Client: The target is the DUF1064 domain-containing protein from Lacticaseibacillus paracasei.

Target sequence: MLIRNKSQKVTIQESFEILSAFKINGKRYSARRYTPDYCFYDGDELTKVVDVKGGDATLTTDARLRMLLFMIRYKIPVTIARYDYHTGLFTEEQL

Starting minibinder: MSKIERIILRYPPAFHRYFKRVVRERRRRGGSSPASKGTFTEEQLERLEKEVEREDPEAFRRQ

A model of the two together, with the target as the first chain:
């Protein structure tokens, strides 16, 4: 039986490139990035990404698109953690 | 859910806003500490929580 004893870490506001800069007809388009609230690591391995939202806050179209591009490039699901002010607990949902 | 995620999700939204602010501020200052790079172990998160309590006591008043 293999026992995993990797250190657990979290990063706060770590930024990831989701679209590289490129040119079309001489016009340059800047890179785009996604900055999740929290990234959870098992050792050096990214295992989970969490964005925190209060109450019923909606996800903007831009935020959703950046999260989708992140998932395509990095193959790590994005989790939304919503805080319920009545219970004082977070509920998680995968995007 | 990992233990470190459970620790993070104990904090109400005000603390999450403060954590992000502290990390961004320290990153601007260019230090080499884990806090300025935004990487935290469980022990380092506990220290950050105590620092928040000292610097912004009102963060604790929010649900």
């Amino acid at each position: 039986m293999l026992i995993r004893n990797k250190s657990q870490k979290v990063t706060i506001q770590e930024s990831f490139e989701i679209l590289s800069a490129f040119k079309i007809n001489g016009k340059r388009y800047s890179a785009r990035r996604y900055t999740p609230d929290y990234c959870f690591y098992d050792g050096d391995e990214l295992t989970k990404v969490v964005d925190v939202k209060g109450g019923d806050a909606t996800l903007t179209t831009d935020a959703r698109l950046r999260m989708l591009l992140f998932m395509i490039r990095y193959k790590i699901p994005v989790t939304i953690a919503r805080y319920d002010y009545h219970t004082g607990l977070f509920t998680e949902e995968q995007l | 859910m990992s233990k470190i995620e459970r620790i993070i999700l104990r904090y109400p939204p005000a603390f999450h806003r403060y954590f992000k602010r502290v990390v961004r501020e320290r990153r601007r200052r260019g230090g080499s500490s884990p806090a300025s790079k935004g990487t935290f172990t469980e022990e380092q998160l506990e220290r950050l929580e105590k620092e928040v309590e000292r610097e912004d006591p009102e963060a604790f008043r929010r649900q």

Consultant: Every structure and outcome here is a computed prediction, with no laboratory measurement behind it.

Client: Binder Ile8 rests against target Tyr38 and Phe40, and binder Gly38 shares a backbone hydrogen bond with target Ile12. Does I8W+G38I favour or disfavour binding?

Consultant: It strongly disfavours predicted binding. The mutant has no reliable placement on the target, so its contacts are unknown. Added bulk at either position could be responsible.

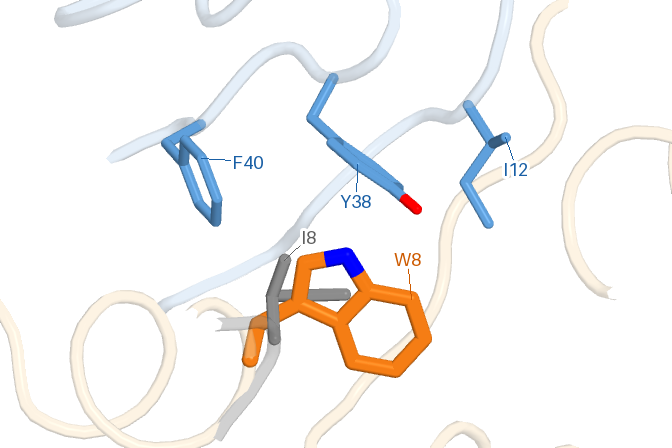
I8W with target Ile12, Tyr38 and Phe40; close-ups show the old side chain in gray, the new in orange and target residues in blue. Throughout, dashed lines are the polar contacts of just the one model drawn; a bond that most other predictions lack is treated as absent in the text.

Client: Leu9, in the binder's first helix, touches target Phe90 and Glu92. Is L9V neutral?

Consultant: No, it is predicted to be very detrimental. No trustworthy binding arrangement emerges. Valine is shorter and branches near the backbone, so it may both lose reach and suit the helix less.

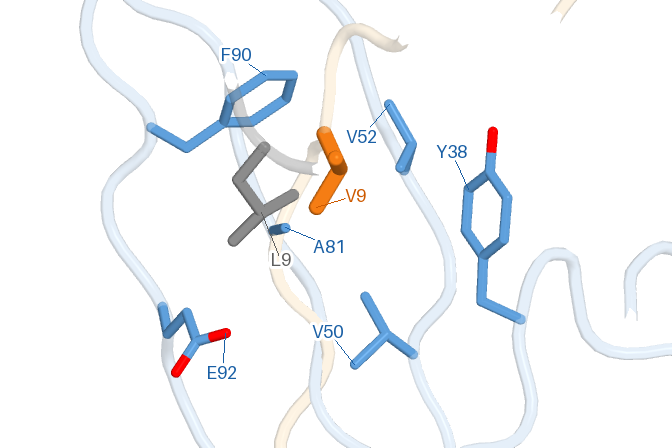
L9V laid onto the earlier design's pose, with target Tyr38, Val50, Val52, Ala81, Phe90 and Glu92.

Client: Arg24, in the binder's second helix, hydrogen-bonds to target Gln13. Would R24H bind more weakly or more strongly?

Consultant: Probably neither; the predictions are roughly equal. Histidine makes no lasting contact, suggesting that this hydrogen bond is dispensable. The starting sequence remains the working design.

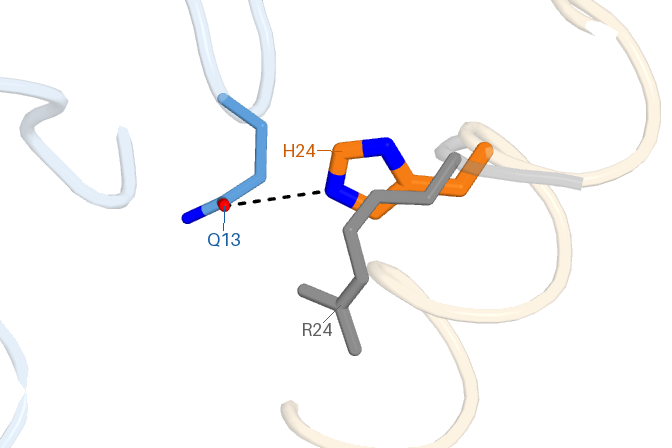
R24H with target Gln13.

Client: Ile4, in the binder's first helix, lies against target Gln8, Lys9, Val10 and Phe40. What is expected of I4L?

Consultant: Improved binding is expected, and I4L enters the working design. Leucine touches the same residues, so the contacts don't explain the gain. Its shape may fit these strands better, or its greater preference for helices may help.

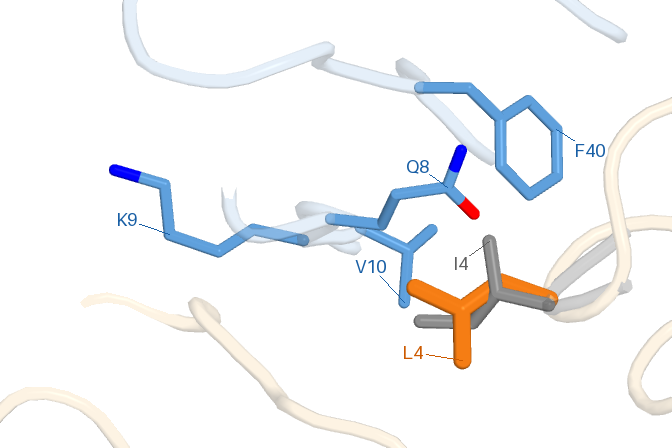
I4L with target Gln8, Lys9, Val10 and Phe40.

Client: The binder's own Phe40, in a loop, covers target Ile12 and shares a backbone hydrogen bond with target Val10. Is binding better after F40A?

Consultant: No, it is predicted to be far worse. Alanine keeps neither contact, and the binder shifts on the target. The ring probably holds the loop where its backbone can pair with the target strand.

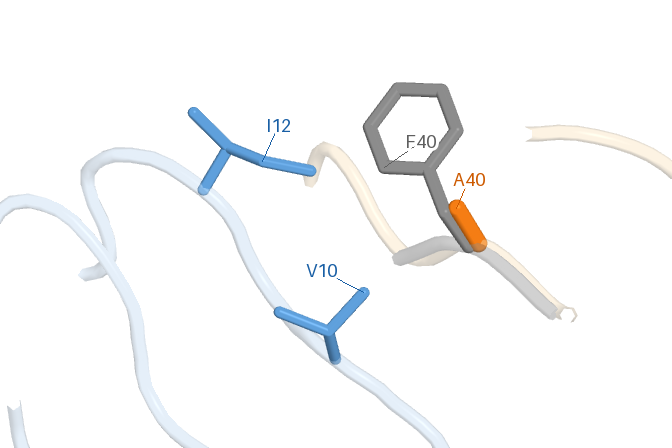
F40A with target Val10 and Ile12.

Client: Binder Met1 grazes target Glu92, and binder Val23, in the second helix, touches target Ile12. Hypothetically, would M1R+V23N make binding worse or better?

Consultant: Much worse, by prediction. The arginine forms a salt bridge with target Glu92, and the asparagine still touches target Ile12 while hydrogen-bonding to its backbone. Burying a polar amide beside that hydrophobic side chain may cost more than the new bonds repay, but neither substitution is isolated.

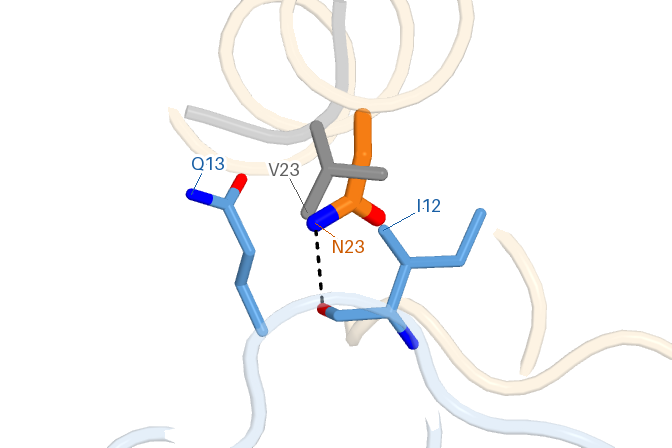
V23N with target Ile12 and Gln13.

Client: Back to binder Ile8, against target Tyr38 and Phe40. Does I8L favour or disfavour binding?

Consultant: It does neither in the prediction, so isoleucine stays. Leucine meets both rings, and a similarly sized hydrophobic side chain seems to serve equally well.

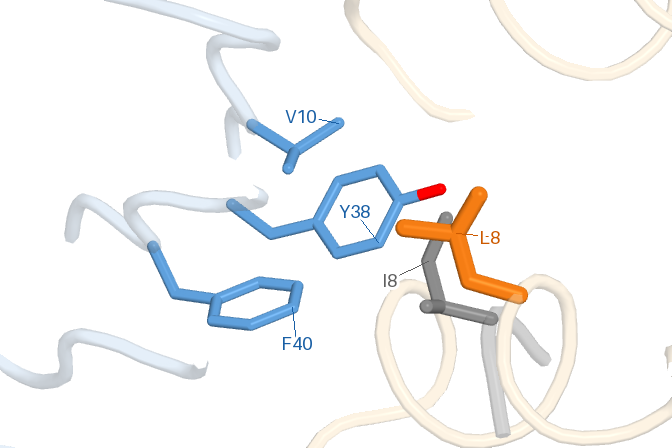
I8L with target Val10, Tyr38 and Phe40.

Client: Binder Phe40 pairs with the backbone of target Val10 and leans on target Ile12. Is F40W a neutral change?

Consultant: No, it is modelled as highly detrimental. Tryptophan keeps both interactions, so they don't explain the drop. Since alanine also fares badly, the site may need something close to phenylalanine in size and shape.

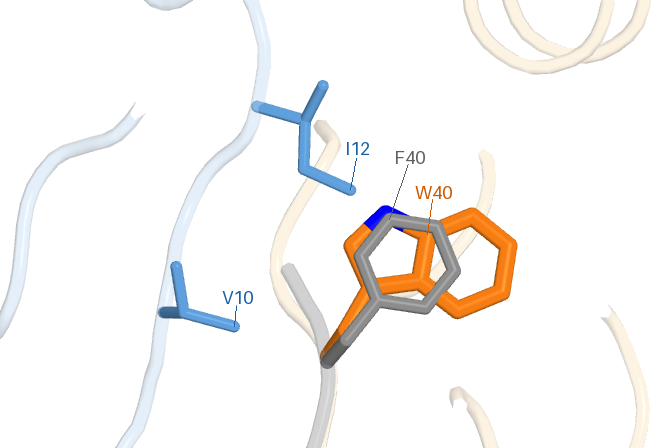
F40W with target Val10 and Ile12.

Client: Binder Leu9 contacts target Phe90 and Glu92. Would the L9M mutant bind more weakly than the working design, or more strongly?

Consultant: Predicted binding is roughly equal, and leucine stays. Methionine keeps target Phe90, leaves Glu92 and reaches target Tyr38, Val50 and Val52. Its flexible chain apparently fits this hydrophobic patch where valine cannot, though the wider contact brings no gain.

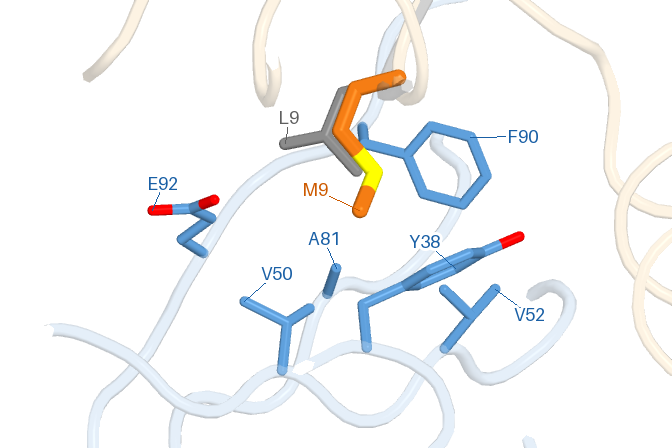
L9M with target Tyr38, Val50, Val52, Ala81, Phe90 and Glu92.

Client: Binder Met1 only brushes target Glu92, while Glu49, in the binder's third helix, has no persistent target contact. What is the expected outcome of M1K+E49I?

Consultant: Binding is predicted to improve, and both substitutions join the working design. The lysine settles against target Glu92, and the isoleucine stays off the target. Binder Ile8, Pro12 and Pro13 gain contact with target Val10, Tyr83 and Gly54 respectively, while some contacts lapse, including the backbone bond from binder Gly38. Charge complementarity or an indirect effect through the third helix could help, but the credit cannot be divided.

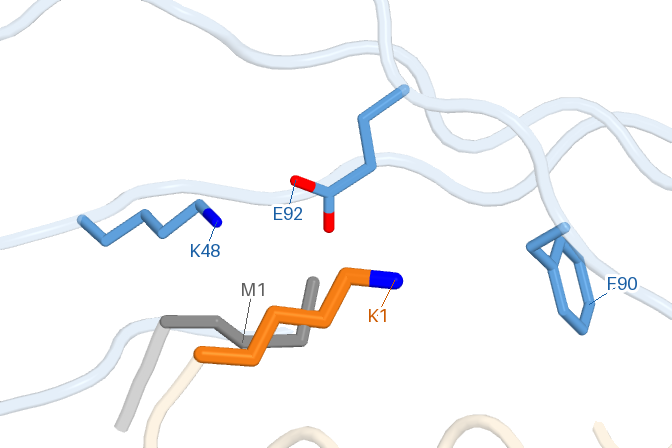
M1K with target Lys48, Phe90 and Glu92.

Client: Binder Lys1 now touches target Glu92, and binder Val23 touches target Ile12. Is binding better after K1Q+V23A?

Consultant: No, the prediction is worse. Glutamine hydrogen-bonds to target Glu92, and alanine still reaches target Ile12. Either the lost charge or thinner hydrophobic cover could account for it.

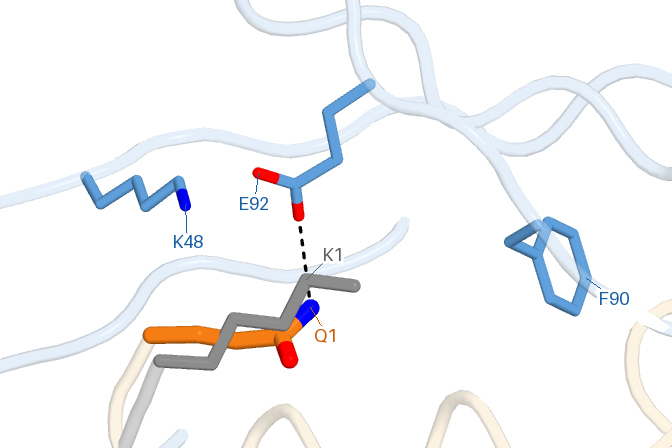
K1Q with target Lys48, Phe90 and Glu92.

Client: Tyr18, in the binder's second helix, has no regular partner on the target. Would Y18R make binding worse or better?

Consultant: Neither, as modelled, and it is not adopted. Arginine finds no partner either, which probably explains the tolerance.

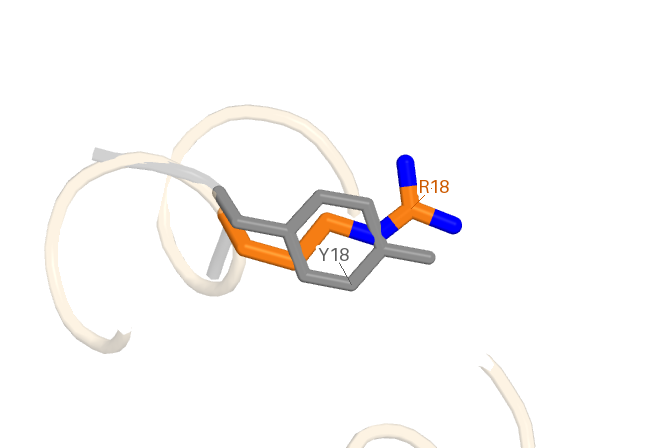
Y18R, with no target residue near enough to draw.

Client: Next door, binder Phe19 sits against target Ile12 and Tyr38. Does F19Y favour or disfavour binding?

Consultant: It heavily disfavours computed binding. Tyrosine touches the same residues, so the contacts give no explanation. Its added hydroxyl may be buried without a hydrogen-bond partner.

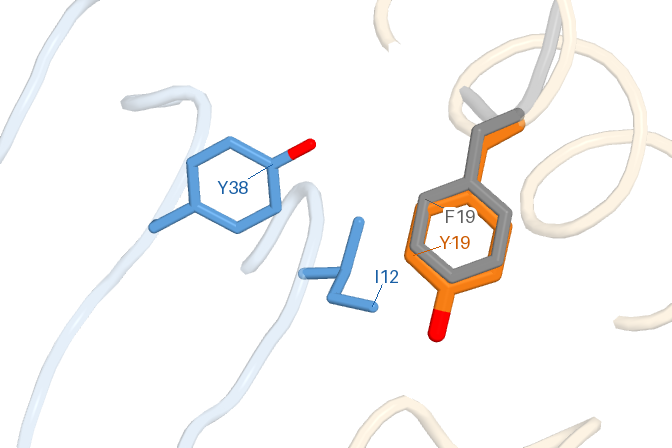
F19Y with target Ile12 and Tyr38.

Client: Binder Leu4 contacts target Gln8, Lys9, Val10 and Phe40, and binder Ile8 contacts target Val10, Tyr38 and Phe40. Is L4E+I8W neutral?

Consultant: No, the predicted harm is large. Tryptophan keeps its position's contacts, but glutamate disengages, and binder Lys1 and Glu5 also lose packing. A charge probably suits this largely hydrophobic site poorly. Tryptophan may contribute too, since both mutants carrying it fare badly, but it never appears alone.

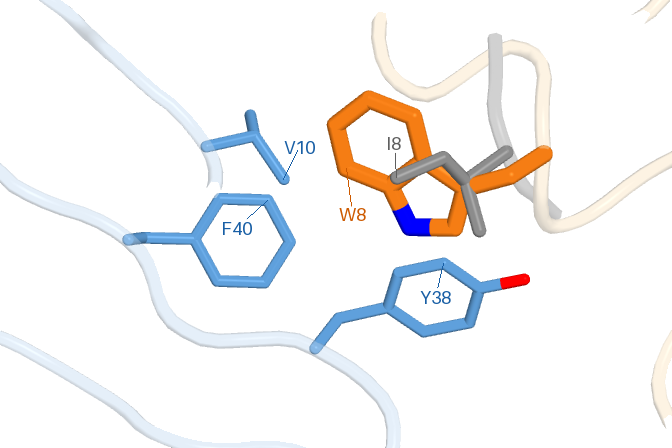
I8W with target Val10, Tyr38 and Phe40.

Client: With binder Lys1 on target Glu92, and binder Ile8 on target Val10, Tyr38 and Phe40, would K1M+I8L bind more weakly or more strongly?

Consultant: About equally, the predictions suggest, so the working design stands. Methionine hardly reaches target Glu92, and leucine keeps both rings but loses target Val10. This cautions against crediting lysine alone for the earlier gain.

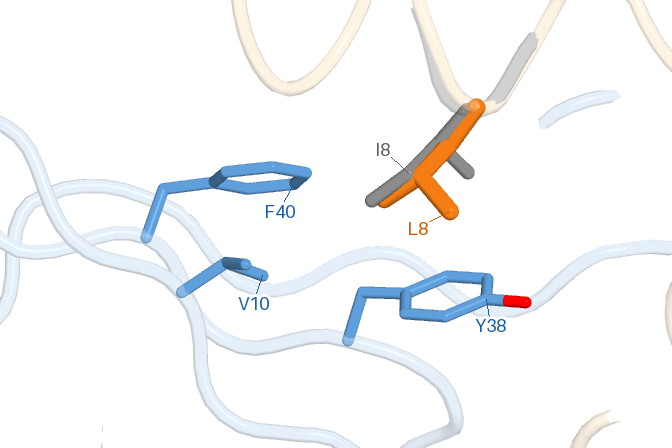
I8L with target Val10, Tyr38 and Phe40.

Client: Binder Phe19 meets target Ile12 and Tyr38, and Thr39, in the binder's loop, meets target Lys9 and Thr11. What is expected of F19L+T39I?

Consultant: Essentially unchanged binding is expected, and neither is kept. Both new side chains retain those partners. Barring compensation between them, binder position 19 seems to need hydrophobicity more than a ring.

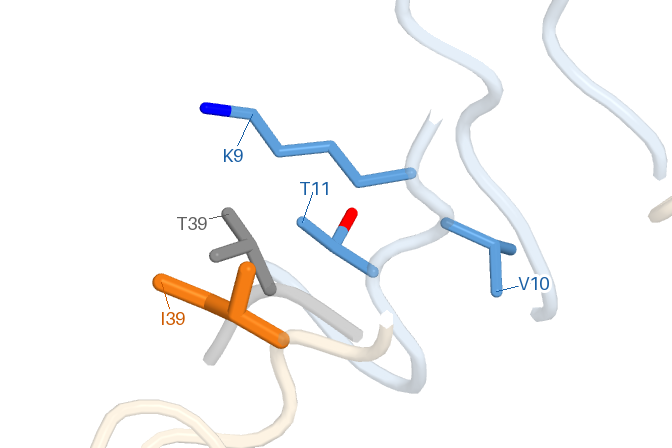
T39I with target Lys9, Val10 and Thr11.

Client: Lys50, in the binder's third helix, makes no stable target contact. Is binding better after K50A?

Consultant: Not better; it is predicted to be about the same. Alanine also stays clear of the target, so there is probably little to gain or lose.

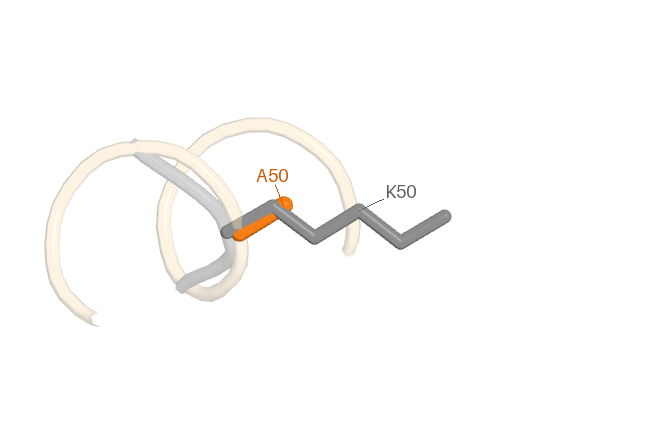
K50A, with no target residue near enough to draw.

Client: Which design comes out best overall?

Consultant: The working design carrying M1K+I4L+E49I, which has a confidently modelled interface and is predicted to bind far better than the start.

Final sequence: KSKLERIILRYPPAFHRYFKRVVRERRRRGGSSPASKGTFTEEQLERLIKEVEREDPEAFRRQ

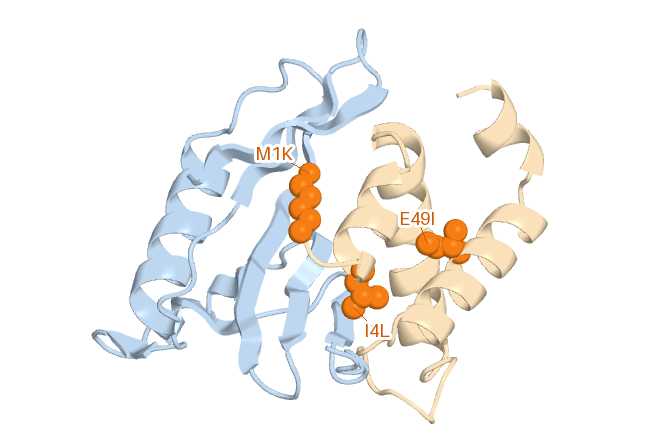
The final complex, with the target pale blue, the binder pale orange and side chains that differ from the start as orange spheres.

Client: What does this target want from a binder?

Consultant: The predictions favour well-fitted hydrophobic side chains against its strands. In the binder's first helix, that means leucine at 4, isoleucine or leucine at 8, and leucine or methionine at 9, covering target Val10, Tyr38, Phe40 and Phe90. Around target Ile12, they favour binder Phe40, phenylalanine or perhaps leucine at 19, and probably Val23. Binder Lys1 and Ile49 are favoured as a pair.

The modelled interface also has salt bridges from binder Glu5 and Lys20 to target Lys48 and Asp37 respectively. Binder His16 hydrogen-bonds to target Tyr38, and binder Arg27 to the target backbone, though no mutant probes these interactions.

In the binder, the predictions argue against valine at 9, tyrosine at 19, and alanine or tryptophan at 40. Paired substitutions cast less certain doubt on glutamate at 4, tryptophan at 8, isoleucine at 38, and a polar or smaller residue at 23. Preserving the hydrophobic fit appears to matter more than adding polar bonds.